# Nanobody variants against a sterol-binding domain protein from Thermotogae

Target, the sterol-binding domain protein: MRKKRRCDMTIREALNKMKERFDPEKLAGFEGTFAFEIRDGDPESFAISVKDGSLTIKEEEEAEDANCKIITDLDTFEAIMDGRKSAVTAFMLGKLKVKGDMNYAIRMNSIFFE

Starting nanobody, numbered sequentially along the chain: EVQLQASGGGFVQPGGSLRLSCAASGYIKNVHMIGWFRQAPGKEREFVSAIFWNPGTITYYADSVKGRFTISRDNSKNTVYLQMNSLRAEDTATYYCAPGVSDDDDDDDDEYDYWGQGTQVTVSS

Predicted starting complex, target first:
């Protein structure tokens, strides 16, 4: 009996899209760690570290030391990654929360989504 | 508690200009971003523009308004402006400003339900 798997619309696929959009020249000199909590995501928690123009996905235990934490649901996260919804819009409408240093969230949005 | 007051709406012909103001008062130390949204009757609220100023100034625009609208901030007055040029009928809406604060103990019901009254912009022949 086949059950639905975390495969087609997974967080991993979204992160691969993000790596493909990654421009190391725009990230020169920028460093930061971003924790994510994605309701209904698989995984539900992870972190992304940006250092020296490189993007690395980190384990859940690194999420607690992050510069900021992004809290949202899977549908919103996927819409943002697909370009269907603005991250700023999601934040201002309460679909996405930012805890910690807001400057890091703003810089991430500027670098990855415009 | 921060309080934002949107103003400056009105009636204007297509191609005209208006300047909206969002004045901040009260407890503003945690406000790092102010955004403009608009909502026309029967449509969903949509993002228009935002300005972030700590550190440095970064601006955001929806594609539908890029090149026509300019957001700016006057530090001395704690006021954010939206200069709207080359207005079109589809810009007709109630315009709201909202703060981008990163922290509050989330009593979700009250804080995000309060967008204020907004200011009406009507673009019509």

All structures and effects described here were computed from models of the binding interface, not measured.

## Ala50Gly/Asp106Gly

The first step, Ala50Gly/Asp106Gly, weakened predicted binding relative to the starting nanobody, which remained the reference. Ala50 in CDR2 had only grazed target Val88, and Asp106 in CDR3 had no lasting partner. The variant could not be docked reliably. Glycines may have loosened the backbone, but the sparse original contacts did not explain the loss.

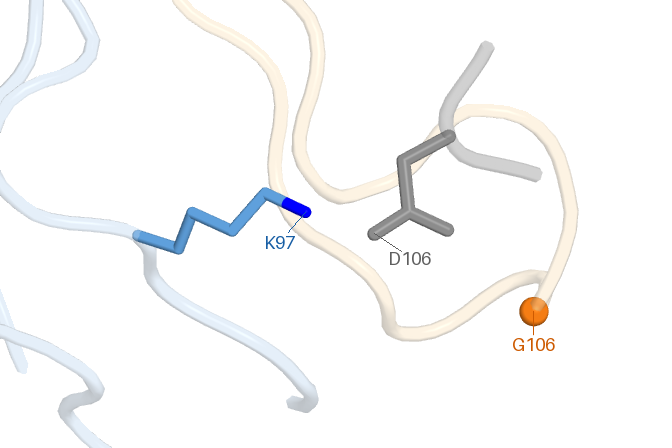
Asp106Gly near target Lys97, overlaid on the reference pose, with the old side chain gray, the new one orange and target residues blue. In every panel, a dashed line is a polar contact in that particular model; the text follows the consensus of the predictions, so the two can differ.

## Ala50Val/Pro55Ala

Ala50Val/Pro55Ala was a poorer predicted binder and yielded no dependable pose. Valine added branching beside target Val88, while alanine removed the CDR2 proline ring that had rested on target Asn103. Either swap could have been responsible.

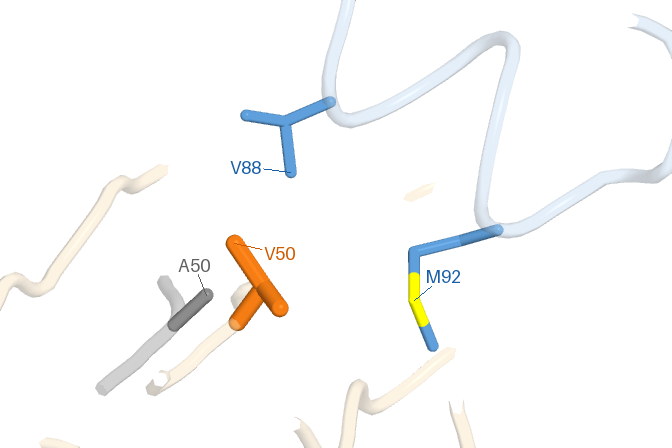
Ala50Val beside target Val88 and Met92.

## Pro99Leu/Gly100Tyr

Predicted affinity decreased with Pro99Leu/Gly100Tyr. Both original CDR3 residues had brushed target Met92, and Gly100 also reached target Phe91. No convincing complex emerged, perhaps because proline and glycine shaped the loop in a way the bulkier pair could not reproduce.

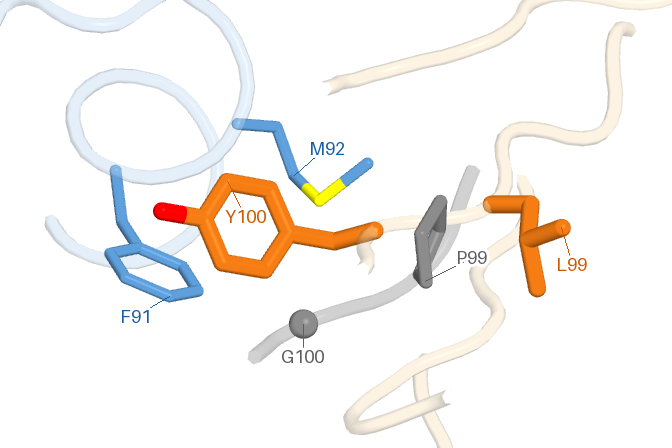
Pro99Leu and Gly100Tyr near target Phe91 and Met92.

## Gly35Asn/Val101Ile

Gly35Asn/Val101Ile was expected to hurt binding, and its placement was uncertain. Gly35 in CDR1 had lightly touched target Met92, as Val101 in CDR3 had target Phe91. The isoleucine was a conservative change, whereas the asparagine may have crowded a greasy site, although the two were not tested apart.

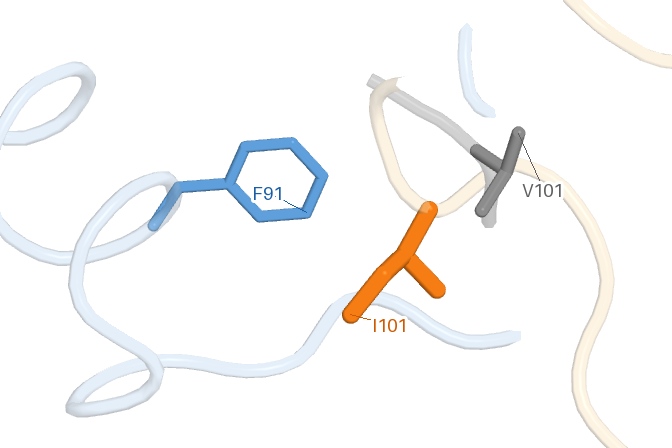
Val101Ile beside target Phe91.

## Phe52Val/Ser102Lys

Phe52Val/Ser102Lys left predicted binding about the same, and the reference was kept. In CDR2, Phe52 had packed against target Asn103 and Ile106, but valine only skimmed Ile106. In CDR3, lysine exchanged the serine's faint contacts for a hydrogen bond to the backbone of target Gly100. The gain may have offset the loss.

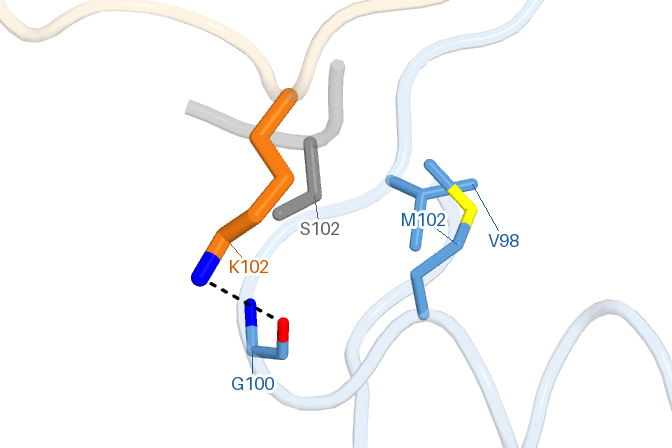
Ser102Lys near target Val98, Gly100 and Met102.

## Asn54Asp/Ser102Lys

The Asn54Asp/Ser102Lys variant was predicted to bind worse and had no trustworthy pose. Asn54 in CDR2 had made a backbone hydrogen bond with target Asn103. Because Lys102 had been tolerated in the previous step, suspicion fell on the new negative charge at binder position 54, though this remained an inference.

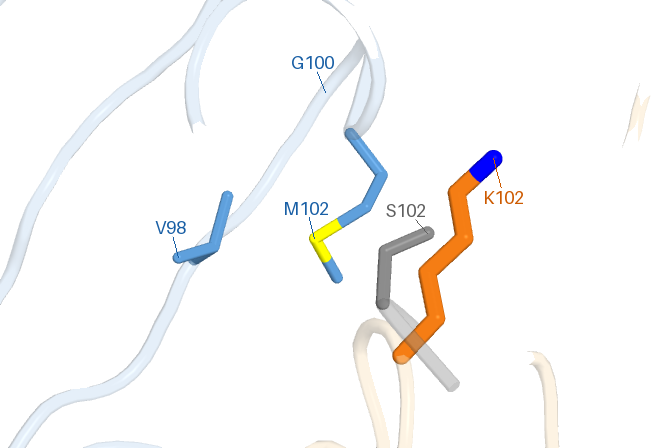
Ser102Lys with target Val98, Gly100 and Met102.

## Phe52Asn/Ser102Arg

With Phe52Asn/Ser102Arg, predicted affinity was essentially unchanged, so neither swap was retained. Asparagine gave up the ring's packing on target Asn103 and Ile106, and arginine made only glancing contacts with target Val98, Gly100 and Met102. With no clear compensation, this suggested that the ring at binder position 52 was dispensable here.

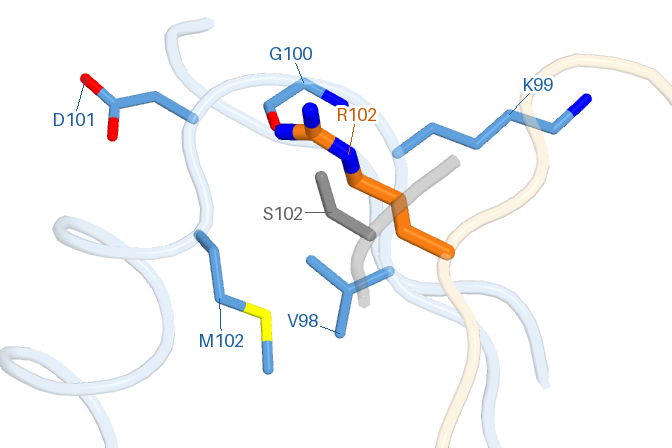
Ser102Arg alongside target Val98 through Met102.

## Phe52Leu/Asp106Tyr

Predicted binding was weaker for Phe52Leu/Asp106Tyr, which could not be positioned with confidence. Leucine replaced the ring lying on target Asn103 and Ile106, yet smaller residues had been tolerated there. Tyr106 in the acidic CDR3 was therefore the likelier cause, even though the aspartate had shown no persistent contact.

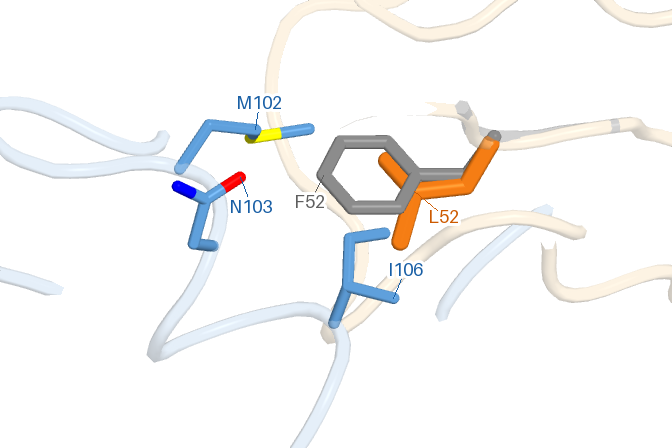
Phe52Leu near target Met102, Asn103 and Ile106, overlaid on the reference pose.

## Gly35Leu/Asp108His

Gly35Leu/Asp108His lowered predicted affinity and left the binding mode unresolved. Gly35 had sat at the edge of target Met92, and Asp108 in CDR3 had grazed target Lys97. Both polar and nonpolar replacements of Gly35 had now accompanied a loss, hinting at limited room, though each came with a second swap.

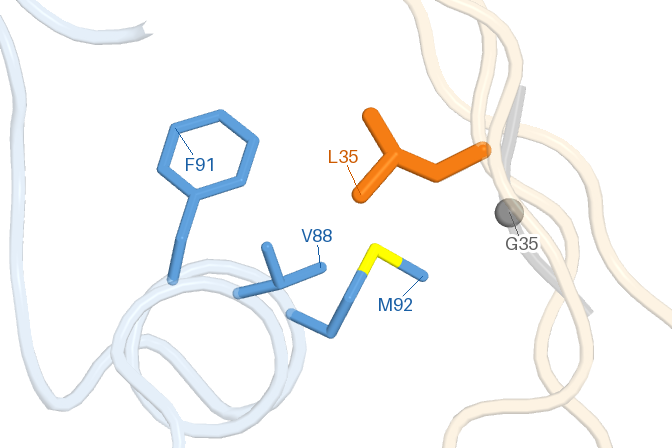
Gly35Leu near target Val88, Phe91 and Met92.

## Lys29Gly/Asp113Arg

Lys29Gly/Asp113Arg was predicted to bind better and became the reference. Neither position 29 in CDR1 nor position 113 in CDR3 engaged the target consistently, before or after, so direct contacts could not account for the gain. An indirect effect on loop shape or charge balance was possible.

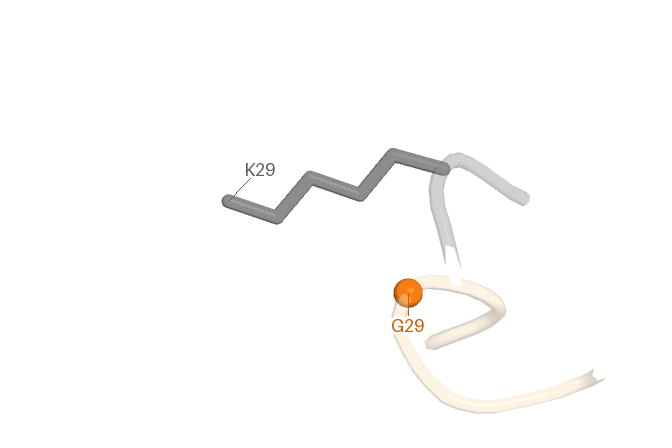
Lys29Gly, with no target residue close enough to be drawn.

## Ile58Tyr/Gly100Phe

Against the new reference, Ile58Tyr/Gly100Phe was a much poorer predicted binder, with no credible pose. Ile58 in CDR2 had packed on target Ile106, and Gly100 had lain just against target Phe91 and Met92. Aromatic rings might seem suited to such hydrophobic neighbors, but one or both may have been too large.

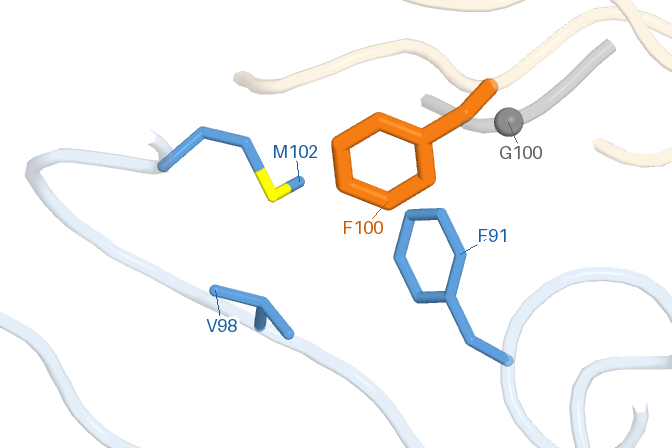
Gly100Phe near target Phe91, Val98 and Met102.

## His32Asp/Val101Ser

His32Asp/Val101Ser was expected to hurt binding. His32 in CDR1 had packed on target Met102, a contact that aspartate lost, while serine still brushed target Phe91 as valine had. Two CDR3 links also disappeared: the main-chain hydrogen bond from Asp103 to target Val98 and the salt bridge from Asp105 to target Lys99. A small charged group was plausibly a poor partner for methionine, but the disturbance extended beyond that site.

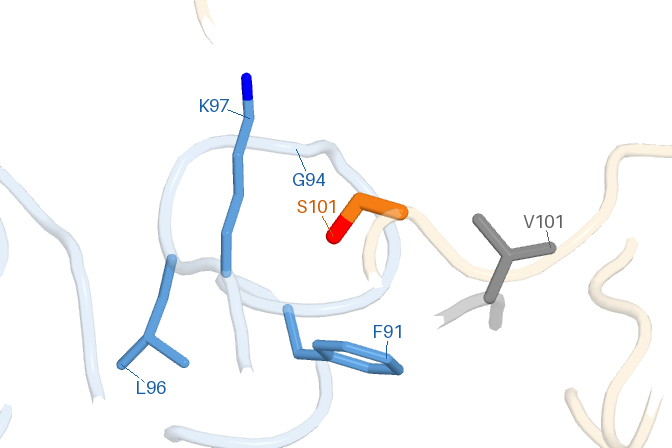
Val101Ser near target Phe91, Gly94, Leu96 and Lys97.

## Ala50Leu/Val101Tyr

Predicted affinity fell sharply with Ala50Leu/Val101Tyr, and no reliable complex was obtained. Ala50 had made light contact with target Val88 and Met92, and Val101 with target Phe91. Smaller and larger residues at binder position 50 had all accompanied losses, suggesting a close fit for alanine, although the tyrosine could also have contributed.

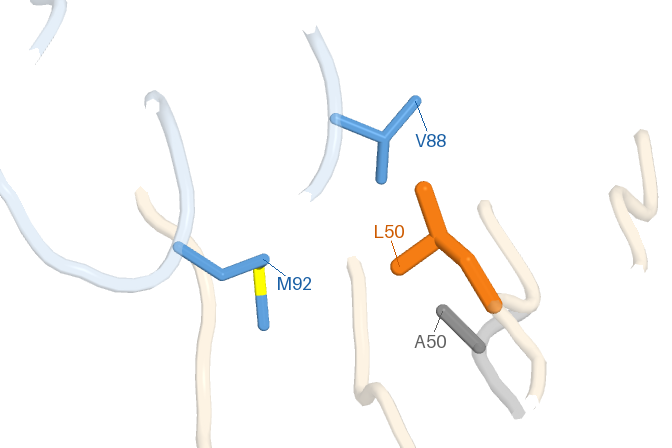
Ala50Leu beside target Val88 and Met92.

## Phe52Asp/Gly100Ala

Phe52Asp/Gly100Ala was predicted to bind far worse, and its pose was undetermined. Aspartate put a charge where Phe52 had covered the nonpolar target residues Met102 and Ile106. Alanine added a methyl group near target Phe91 and Met92, at a position where glycine may have been needed for space or backbone shape. Either change could have disrupted the fit.

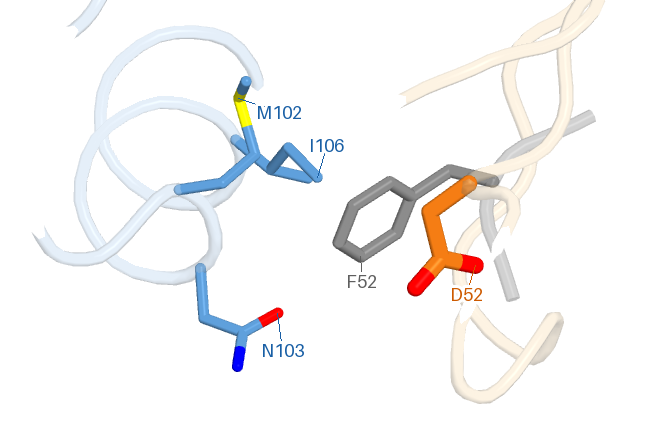
Phe52Asp near target Met102, Asn103 and Ile106.

## Phe52Leu/Asp106Trp

For Phe52Leu/Asp106Trp, predicted binding was much weaker, with no settled pose. In the reference, Phe52 lay against target Met102 and Ile106, and Asp106 made a backbone hydrogen bond with target Lys97. An aromatic residue at binder position 106 may have distorted the acidic loop, but both such variants also carried Leu52, so the cause stayed ambiguous.

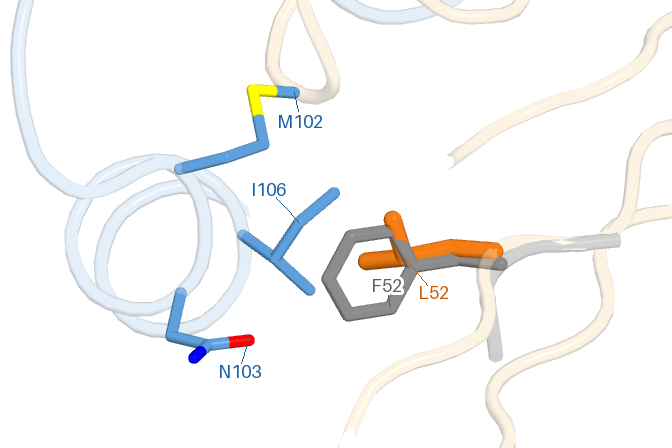
Phe52Leu with target Met102, Asn103 and Ile106, overlaid on the reference pose.

## Pro55Leu/Asp108Leu

Predicted affinity increased with Pro55Leu/Asp108Leu, and both swaps were carried forward. Leu55 preserved the proline's packing on target Asn103. Leu108 settled against target Arg39, Thr72 and Asp73, where the aspartate had found no steady partner. An uncharged side chain could plausibly pack on the carbon portions of these strand residues without repelling Asp73.

The acidic loop also changed partners. Binder Asp103 and Asp106 formed salt bridges with target Lys97 and Lys99, respectively, and Asp104 gained a backbone hydrogen bond with target Lys99. The links from Asp103 to target Val98 and from Asp105 to target Lys99 were lost. The benefit could not be assigned to either leucine alone.

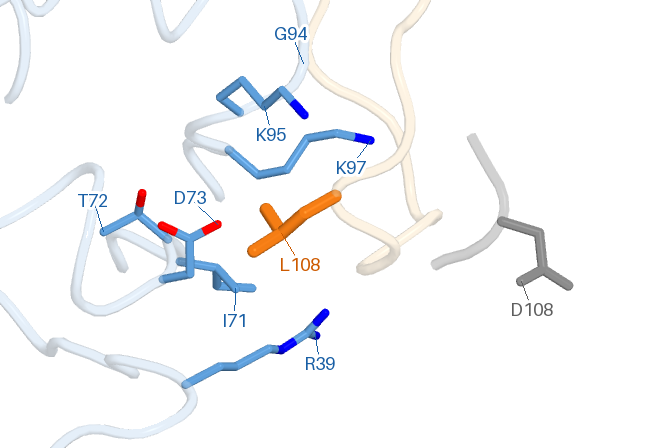
Asp108Leu near target Arg39, Thr72, Asp73 and Lys97, with the earlier binder overlaid on the variant's pose.

## Asp103Tyr/Asp110Tyr

Asp103Tyr/Asp110Tyr made little difference to predicted binding and was not adopted. Tyr103 packed on target Lys97, replacing a salt bridge to that lysine and a backbone hydrogen bond with target Lys99. Tyr110 lay on target Gly94, whereas the aspartate had grazed target Leu93. Elsewhere, binder Asp105 paired with target Lys97, Leu108 reached target Leu96, and Arg113 bonded to the backbone of target Met92. The run of aspartates seemed able to cover for a missing member.

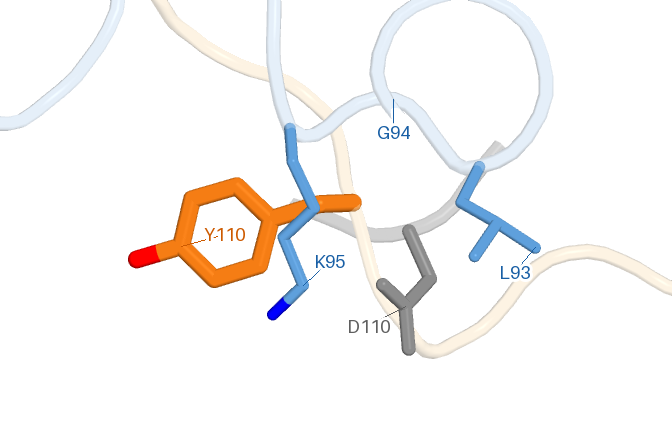
Asp110Tyr beside target Leu93, Gly94 and Lys95.

## Asn54Tyr/Leu55Asn

Asn54Tyr/Leu55Asn was a comparable predicted binder, and the reference stood. Both CDR2 positions lost touch with target Asn103, and Asp104 lost its backbone hydrogen bond with target Lys99. Meanwhile, binder His32 gained packing on target Phe91, and Glu111 on target Leu93. These gains may have compensated, or this part of CDR2 may have contributed little.

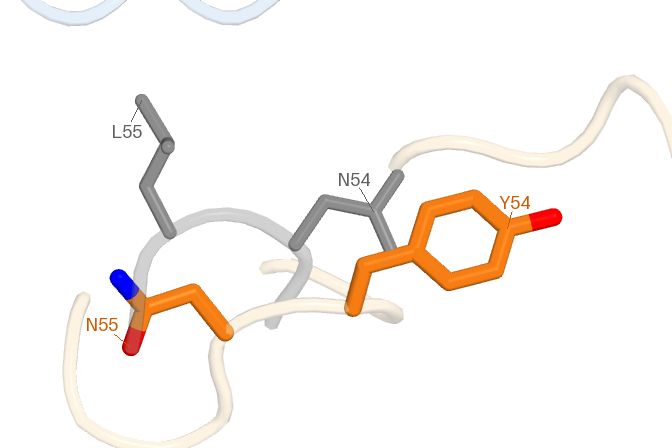
Asn54Tyr and Leu55Asn, with the earlier binder overlaid on the variant's pose and no target residue close enough to be drawn.

## Val101Arg/Glu111Asp

Val101Arg/Glu111Asp strengthened predicted binding and became the reference. Arginine, like valine, only skimmed target Phe91. At position 111 in CDR3, a slight contact with target Leu93 became a hydrogen bond between the two backbones, perhaps because the shorter side chain let the loop approach more closely. The gain came despite the loss of Phe52 packing on target Met102 and of the salt bridge from Asp103 to target Lys97. Neither swap was isolated.

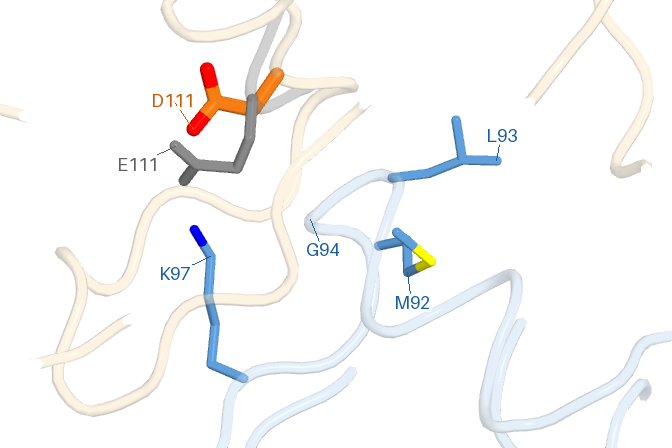
Glu111Asp near target Met92, Leu93, Gly94 and Lys97.

## What the target favored

The best design carried Lys29Gly/Pro55Leu/Val101Arg/Asp108Leu/Glu111Asp/Asp113Arg. It was predicted to bind far better than the starting nanobody, although its modelled interface was only moderately confident.

Final sequence: EVQLQASGGGFVQPGGSLRLSCAASGYIGNVHMIGWFRQAPGKEREFVSAIFWNLGTITYYADSVKGRFTISRDNSKNTVYLQMNSLRAEDTATYYCAPGRSDDDDDLDDDYRYWGQGTQVTVSS

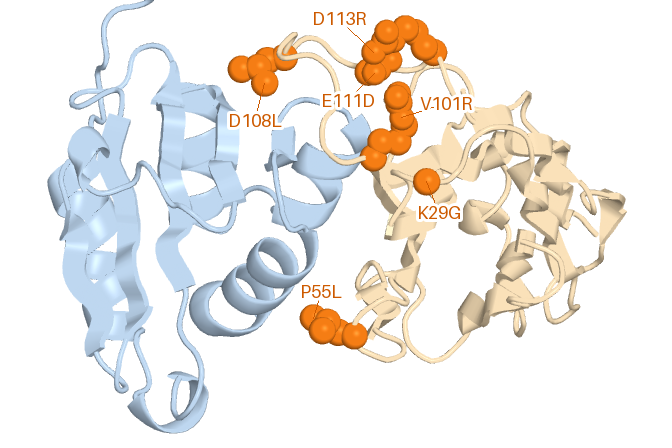
The final complex, with the target pale blue, the binder pale orange and side chains that differ from the start as orange spheres.

The predictions favored hydrophobic and aromatic cover for the target's helical patch of Val88, Thr89, Phe91, Met92 and Leu93. Binder Met33 and the framework residues Phe37, Phe47, Tyr60 and Trp115 supplied it, though none was varied. On the neighboring target helix, binder His32 met Met102, Phe52 met Ile106, and Leu55 met Asn103, Ile106 and Arg107. Positions 52 and 55 tolerated some smaller uncharged residues.

Along the target's basic stretch, the models favored an acidic CDR3 with an accessible backbone. Binder Asp104 and Asp105 paired with target Lys97, Asp106 with Lys99, and Asp110 with Lys95, while Asp103 and Asp111 made main-chain bonds to target Val98 and Leu93. Within this polar loop, a nonpolar leucine at position 108 fitted against target Arg39, Thr72, Asp73, Lys95 and Lys97.

The predictions argued against enlarging binder Gly35 or Gly100, replacing Ala50 or Asp106, and placing aspartate at binder positions 32, 52 or 54. Because every swap was tested in a pair, these cautions remained provisional. Overall, the models favored small residues beside the hydrophobic helix, uncharged packing around target Met102 and Ile106, and carboxylates facing the target's lysines.